Student: A cysteine sits on one helix of this site, among leucines and near a loop carrying a tyrosine and a proline. The target is a DUF2513 domain-containing protein from Pseudoramibacter, possibly just one domain of it, and the binder is an antibody Fv, numbered sequentially along each chain.

The target sequence is: MKLNNDCVRDILLCIEGLSFGQTLEIPDLLNAYPQYSEDELTYTCLKLSEANLIECQIYTYINMSVPGISRIMDLTSEGHQFINKIRDKTVWAKIKSKLPEAVINSIPALIQAINSLAMK

The starting Fv is: VH: EVQLVESGGGLVQPGGSLRLSCAASGFILFLSQMNWVRQAPGKGLEWVSYITAVDGNTYYADSVKGRFTISRDNAKNSLYLQMNSLRAEDTAVYYCARAIYHLVRGGRYPVMEYWGQGTLVTVSS VL: DIVMTQSPLSLPVTPGEPASISCRSSQSLLDSNGVNLLDWYLQKPGQSPQLLIYLASYRFSGVPDRFSGSGSGTDFTLKISRVEAEDVGVYYCMQNYGLPTFGQGTRLEIK

In silico complex, binder last:
């Protein structure tokens, strides 16, 4: 499944808006962003967690090939730094227009590309 | 279980101010479009205002624009309607309503599926 | 503003008989995706409004299949195939193509 960078930003904005101690489930994100499928939201959350931008409670059963998400908890310190660079819609649109095709499919590569653009 | 409970209604003089509250439970309020809809005694429904999910953009009916302000407090999971410069025609039961987005033919459409019980505002000398 | 006009405004019905309520808008409610932005609500006596039909023809969860919505563009109809006593109340159409506006309401009563 390809990474959707708009879905990445949307999930991070949702988590940033949570009150202290408040958590999300995938249905909450489906209601806020009905344009994304359950699979796309789950995939994006898993990739954000793998890249240490968010904290999730992940579950697996013996026969599962893909982990599930029980709760989406909070941004990490790295997640906060990342969202600060892409929060503004105008800035985000400019960043997306300058991203190489290969970067679009990887959170670590996206972070590197955004950091490079910010250094200018 | 989704619940919406309005409060803050009462008697107020013309030109006065009043703040309505809508306490939400069973869902995270800022992740839904939230609406205020009013009904004058013996009359039909009139939409008043909504605030969009997440981004928090606000929209108002012409009859209240510049006098009413919709807002929310995510920490309290609550929606508000600040009503200033009140007039007799603002007398109504005020409902808060939660919209759910539906994805149909590539578009997303908010639909007011959950309603509170309402709170009565009376503007009278 | 988009003006919504309902007819009839008062609808006495014999139980078990069909009922039909018309809603007309001052401009088309059909968007670029081919979706009609028109919802139907019922307000039973002493209650808050409740959703019946959304986007002209989709029946909301838990709404009996005797309720159906149809129409497109500017002309819309809510039909009840067999009216029951519990269907008494005021029916409103509402457009959401622009900022929301309601019709005047149709009061359904048992004869």
């Amino acid at each position: 499944m390809k990474l959707n960078n708009d879905c990445v930003r949307d999930i991070l904005l949702c988590i940033e808006g949570l009150s202290f101690g408040q958590t999300l489930e995938i249905p909450d994100l489906l209601n806020a962003y009905p344009q994304y499928s359950e699979d796309e939201l789950t995939y994006t959350c898993l990739k954000l967690s793998e890249a240490n931008l968010i904290e999730c409670q992940i579950y697996t059963y013996i026969n599962m090939s893909v982990p599930g998400i029980s709760r989406i908890m909070d941004l990490t310190s790295e997640g906060h730094q990342f969202i600060n660079k892409i929060r503004d819609k105008t800035v985000w649109a400019k960043i997306k227009s300058k991203l190489p095709e290969a970067v679009i499919n990887s959170i670590p590569a996206l972070i590197q590309a955004i950091n490079s653009l910010a250094m200018k | 279980e989704v619940q919406l409970v309005e409060s803050g209604g009462g008697l107020v003089q013309p030109g006065g101010s009043l703040r309505l509250s809508c306490a939400a439970s069973g869902f995270i309020l800022f992740l839904s479009q939230m609406n205020w809809v009013r009904q004058a005694p013996g009359k039909g429904l009139e939409w008043v205002s909504y605030i969009t999910a997440v981004d928090g953009n606000t929209y108002y009916a012409d009859s209240v624009k510049g006098r009413f302000t919709i807002s929310r407090d995510n920490a309290k999971n609550s929606l508000y309607l600040q009503m200033n410069s009140l007039r007799a025609e603002d007398t109504a039961v005020y409902y808060c309503a939660r919209a759910i987005y539906h994805l149909v033919r590539g578009g997303r459409y908010p639909v007011m599926e959950y309603w509170g019980q309402g709170t009565l505002v009376t503007v009278s000398s | 503003d988009i003006v919504m006009t309902q007819s009839p405004l008062s609808l006495p019905v014999t139980p078990g008989e069909p009922a039909s309520i018309s809603c007309r808008s001052s401009q088309s409610l059909l968007d670029s995706n081919g979706v009609n932005l028109l919802d139907w609500y019922l307000q039973k006596p002493g209650q808050s409004p409740q959703l019946l039909i959304y986007l002209a023809s989709y029946r909301f969860s838990g709404v009996p299949d005797r309720f159906s919505g149809s129409g497109s563009g500017t002309d819309f109809t809510l039909k009840i195939s067999r009216v029951e006593a519990e269907d008494v109340g005021v029916y409103y159409c509402m457009q959401n193509y622009g900022l929301p506006t309601f019709g005047q309401g149709t009061r359904l009563e048992i004869k």

Tutor: All structures and binding effects here come from computation, not measurement. In the starting model, VH makes the contacts. From CDR-H1, F30 and L31 lie against the target around that cysteine, C14. From CDR-H2, V54 meets target Y33 and D55 pairs with target K89, while CDR-H3 covers target P34 and Q35.

Student: VH R98, at the base of CDR-H3, only grazes target N31. What does R98K do?

Tutor: Predicted binding is essentially unchanged, so arginine stays. The lysine makes no lasting contact. Elsewhere, VH V54 gains target C14, and VH S32 loses its hydrogen bond to target N31. Exchanging positive side chains at the fringe seems to matter little.

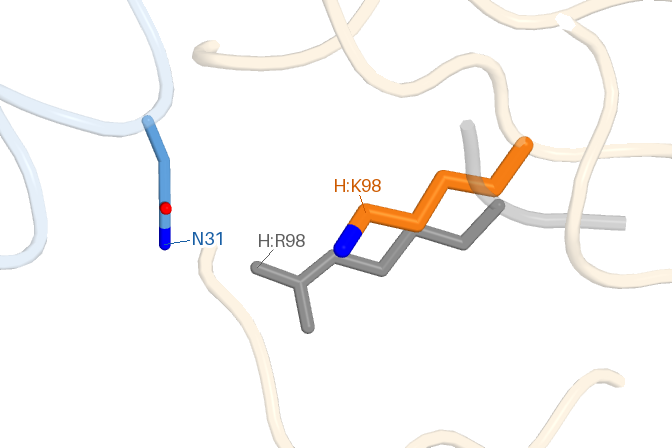
VH R98K near target N31, with the old side chain in gray, the new one in orange and target residues in blue. In every panel, a dashed line is a polar contact in that particular model; the text follows the consensus of the predictions, so the two can differ.

Student: VH L31 rests against target C14, D28 and A32. How does L31M fare?

Tutor: This mutant is predicted to bind better and becomes the best design so far. Methionine keeps those neighbors and adds target L24 and L29. Its longer, unbranched chain probably threads further into this hydrophobic patch.

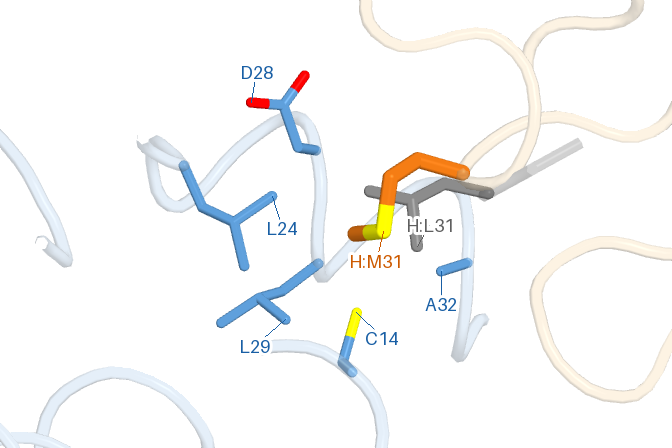
VH L31M with target C14, L24, D28, L29 and A32.

Student: Next door, VH S32 hydrogen-bonds to target N31. What about S32A?

Tutor: The calculation is about neutral, and serine is retained. Alanine has no stable contact, and target A32 now touches VH Y101 instead of VH M31. The hydrogen bond appears to be worth little.

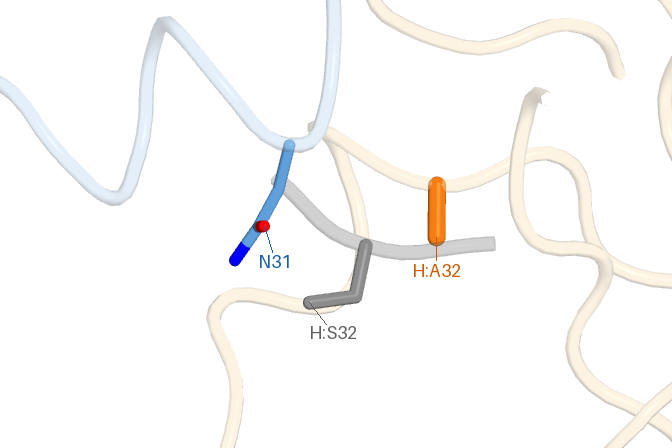
VH S32A beside target N31.

Student: And VH S32R, replacing that same partner of target N31?

Tutor: It is disfavored by the calculation. Arginine leans against N31 without the hydrogen bond. Since alanine also lacks that bond, bulk or charge is the likelier problem.

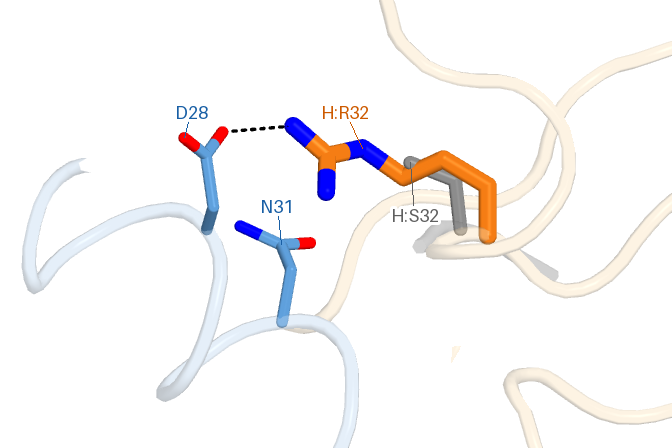
VH S32R with target D28 and N31.

Student: In the best design so far, VH D55 only brushes target K89. What happens with D55R?

Tutor: Predicted binding is sharply reduced, and the model cannot place the binder with confidence. A plausible reason is repulsion, as the change puts a positive charge beside a lysine.

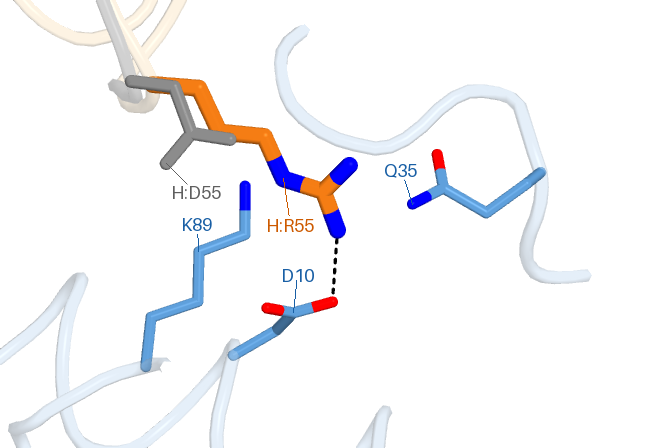
VH D55R with target D10, Q35 and K89.

Student: Suppose VH S32H and R98Q come together. The serine bonds to target N31, and the arginine just reaches it.

Tutor: The pair is computed to be unfavorable. Histidine lies against N31 and still hydrogen-bonds to it, glutamine finds no regular partner, and VH M31 loses target A32. Crowding by the ring is possible, but neither change can be blamed alone.

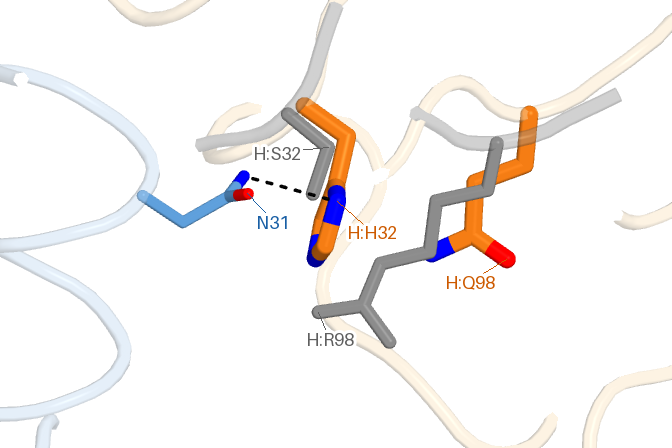
VH S32H and R98Q near target N31.

Student: VH I28, in CDR-H1, sits against target Q22. How does I28R compare?

Tutor: The mutant is predicted to bind much worse, with no reliable arrangement of the complex. A long, charged side chain may fit poorly near target L18 and L24, though there are no trustworthy contacts to confirm that.

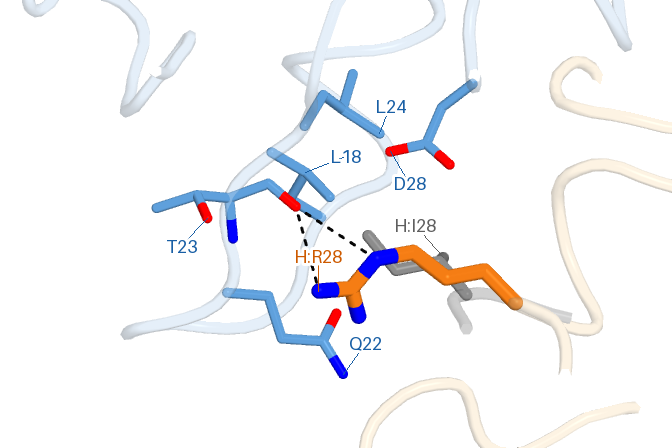
VH I28R with target L18, Q22, T23, L24 and D28.

Student: What if VH S32, the hydrogen-bond partner of target N31, undergoes the change S32E?

Tutor: That is strongly disfavored by the calculation, and the binder's placement becomes uncertain. With both charges disfavored and alanine tolerated, this position seems to suit a small, neutral residue.

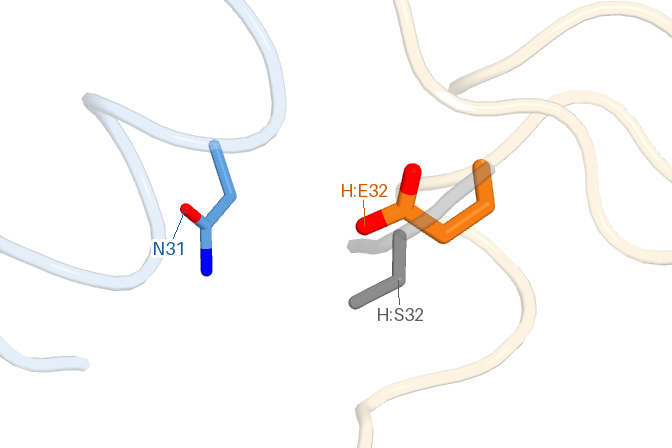
VH S32E beside target N31.

Student: In CDR-H3, VH Y101 lies against target P34. What comes of Y101V?

Tutor: Predicted binding is reduced, and no dependable binding geometry emerges. Aromatic rings stack well on proline, and valine is probably too short to supply that surface.

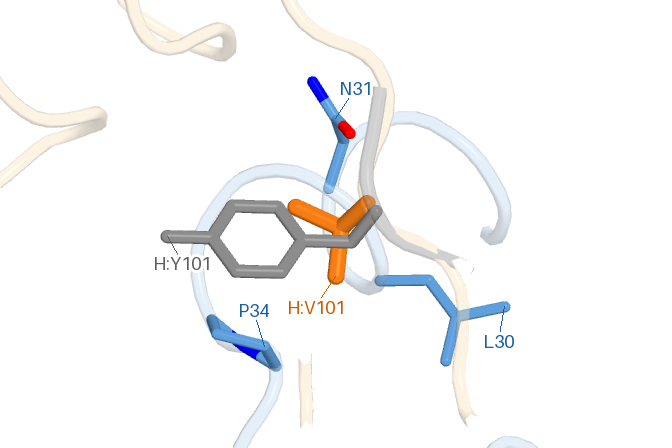
VH Y101V, laid onto the earlier design's pose, with target L30, N31 and P34.

Student: Take VH N57D with Y101F. The asparagine, in CDR-H2, has no consistent target contact, and the tyrosine touches target P34.

Tutor: Together they are favored by the calculation, and both are carried forward. VH D57 forms a salt bridge with target K89, and VH F101 keeps P34 while adding target A32. VH S32 loses its bond to target N31. Either the charge pair or the more hydrophobic ring could be responsible, and their shares cannot be separated.

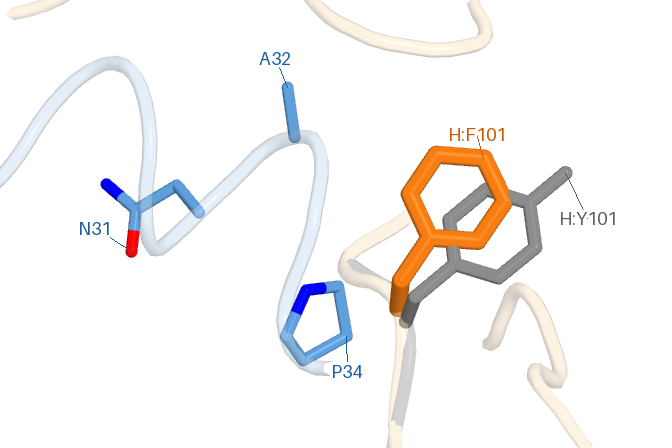
VH Y101F, with the old binder laid onto the new pose, near target N31, A32 and P34.

Student: VH D55 now rests against target K89 and forms a salt bridge with it. What does D55E give?

Tutor: Predicted binding is improved, making this the best design so far. Glutamate forms a salt bridge with target R9 and lies along target L13 and K89, although VH R108 loses touch with target P34. The extra methylene probably extends the acid's reach in a basic region, which also fits the poor result for arginine here.

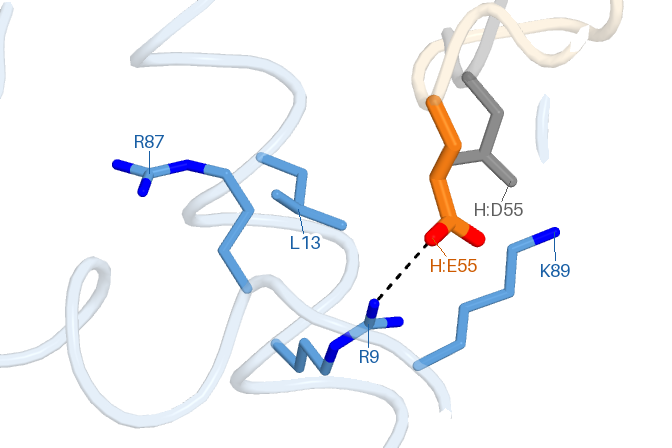
VH D55E with target R9, L13, R87 and K89.

Student: VH M31 nestles among target C14, L24, D28, L29 and A32, while VH L103 covers target P34 and Q35. How do M31F and L103H do together?

Tutor: They are computed to be highly unfavorable, and the model settles on no convincing complex. A rigid ring may not fit where methionine bends, or histidine may be too polar to replace leucine. The pair does not tell us which.

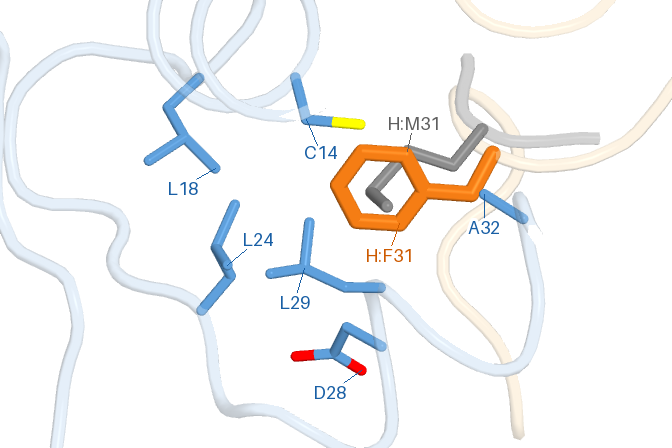
VH M31F with target C14, L18, L24, D28, L29 and A32.

Student: VH G106, in CDR-H3, makes no persistent contact with the target. What about G106D?

Tutor: This mutant is predicted to bind worse. The aspartate also stays clear of the target. VH E55 gains a salt bridge with target K89, and VH R108 gains a hydrogen bond and close contact with target Q35, so the contacts do not explain the result. The loop may need glycine's backbone freedom.

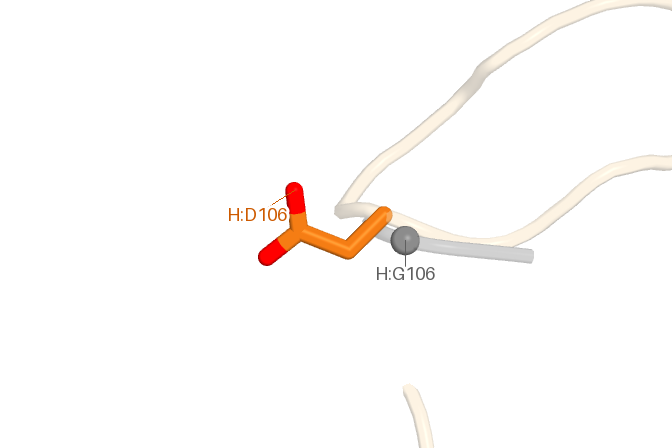
VH G106D, with no target residue close enough to be drawn.

Student: VH R108 hydrogen-bonds to the backbone of target A32 and lies against target Y33. What is the effect of R108V?

Tutor: The change is computed to be favorable and joins the best design so far. Valine settles against target P34 and Q35, while framework residue VH A75 loses its backbone hydrogen bond to target S19. A compact nonpolar group probably suits the proline's surface better than a long, charged one.

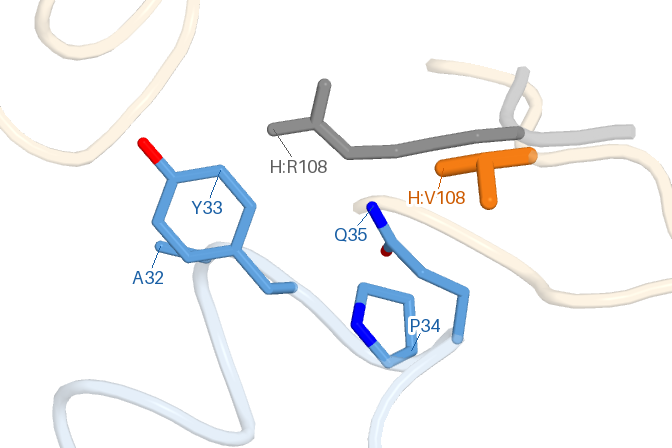
VH R108V with target A32, Y33, P34 and Q35.

Student: VH I28 now makes only glancing contact with target Q22, L24 and D28. How does I28N turn out?

Tutor: Predicted binding is reduced. Asparagine still skims Q22 and L24, and VH V54 loses target Y33. Taken with the arginine result, this suggests a preference for a hydrophobic residue, perhaps partly to hold CDR-H1 in shape.

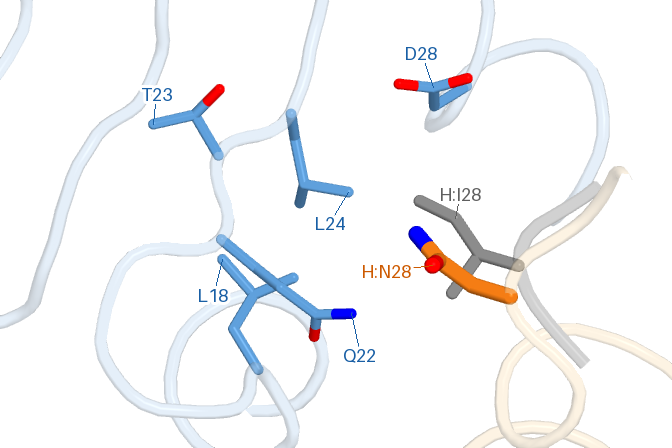
VH I28N with target L18, Q22, T23, L24 and D28.

Student: VH D57 has a salt bridge with target K89. What does D57W do?

Tutor: It is disfavored by the calculation. Tryptophan gives up the salt bridge and establishes no contact in return. That suggests the acid is useful here, though it does not settle how much N57D contributed earlier.

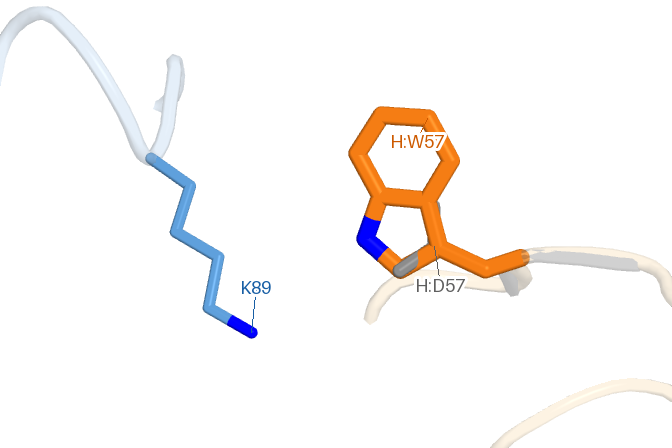
VH D57W near target K89.

Student: Which design comes out best overall?

Tutor: The one carrying VH L31M, D55E, N57D, Y101F and R108V, with VL unaltered. It is predicted to bind far better than the start, and its interface is modelled with confidence.

Its sequence is: VH: EVQLVESGGGLVQPGGSLRLSCAASGFILFMSQMNWVRQAPGKGLEWVSYITAVEGDTYYADSVKGRFTISRDNAKNSLYLQMNSLRAEDTAVYYCARAIFHLVRGGVYPVMEYWGQGTLVTVSS VL: DIVMTQSPLSLPVTPGEPASISCRSSQSLLDSNGVNLLDWYLQKPGQSPQLLIYLASYRFSGVPDRFSGSGSGTDFTLKISRVEAEDVGVYYCMQNYGLPTFGQGTRLEIK

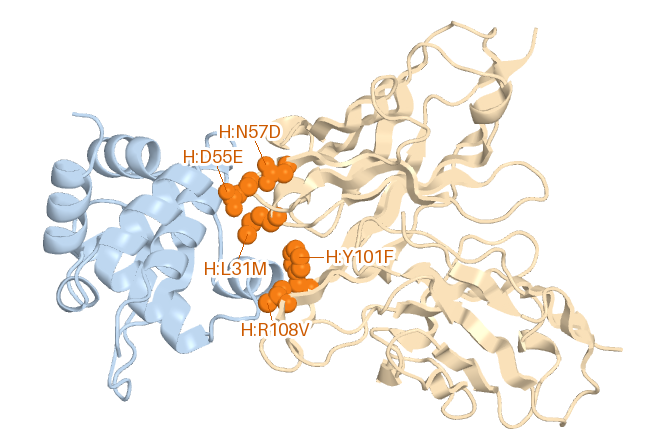
The whole final complex, with the target in pale blue, the binder in pale orange and the side chains that differ from the start as orange spheres.

Student: So what does this target want from a binder?

Tutor: The predictions favor hydrophobic side chains around target C14, with flexible VH M31 reaching target L24 and L29. VH F30 and V54 flank it in the model, though neither is varied here. Facing target R9 and K89, they favor acids: glutamate at VH 55, which pairs with both in the final model, and aspartate at VH 57, which pairs with K89. Over target P34 and Q35, they favor a nonpolar cover, with an aromatic ring at VH 101 and valine at VH 108 alongside VH L103.

At the edges, they favor keeping VH 32 small and neutral, VH 28 hydrophobic and VH 106 as glycine. The changes to avoid are a positive charge at VH 55, large charged residues at VH 32, polar ones at VH 28, removal of the ring at VH 101 or the acid at VH 57, and VH M31F combined with L103H.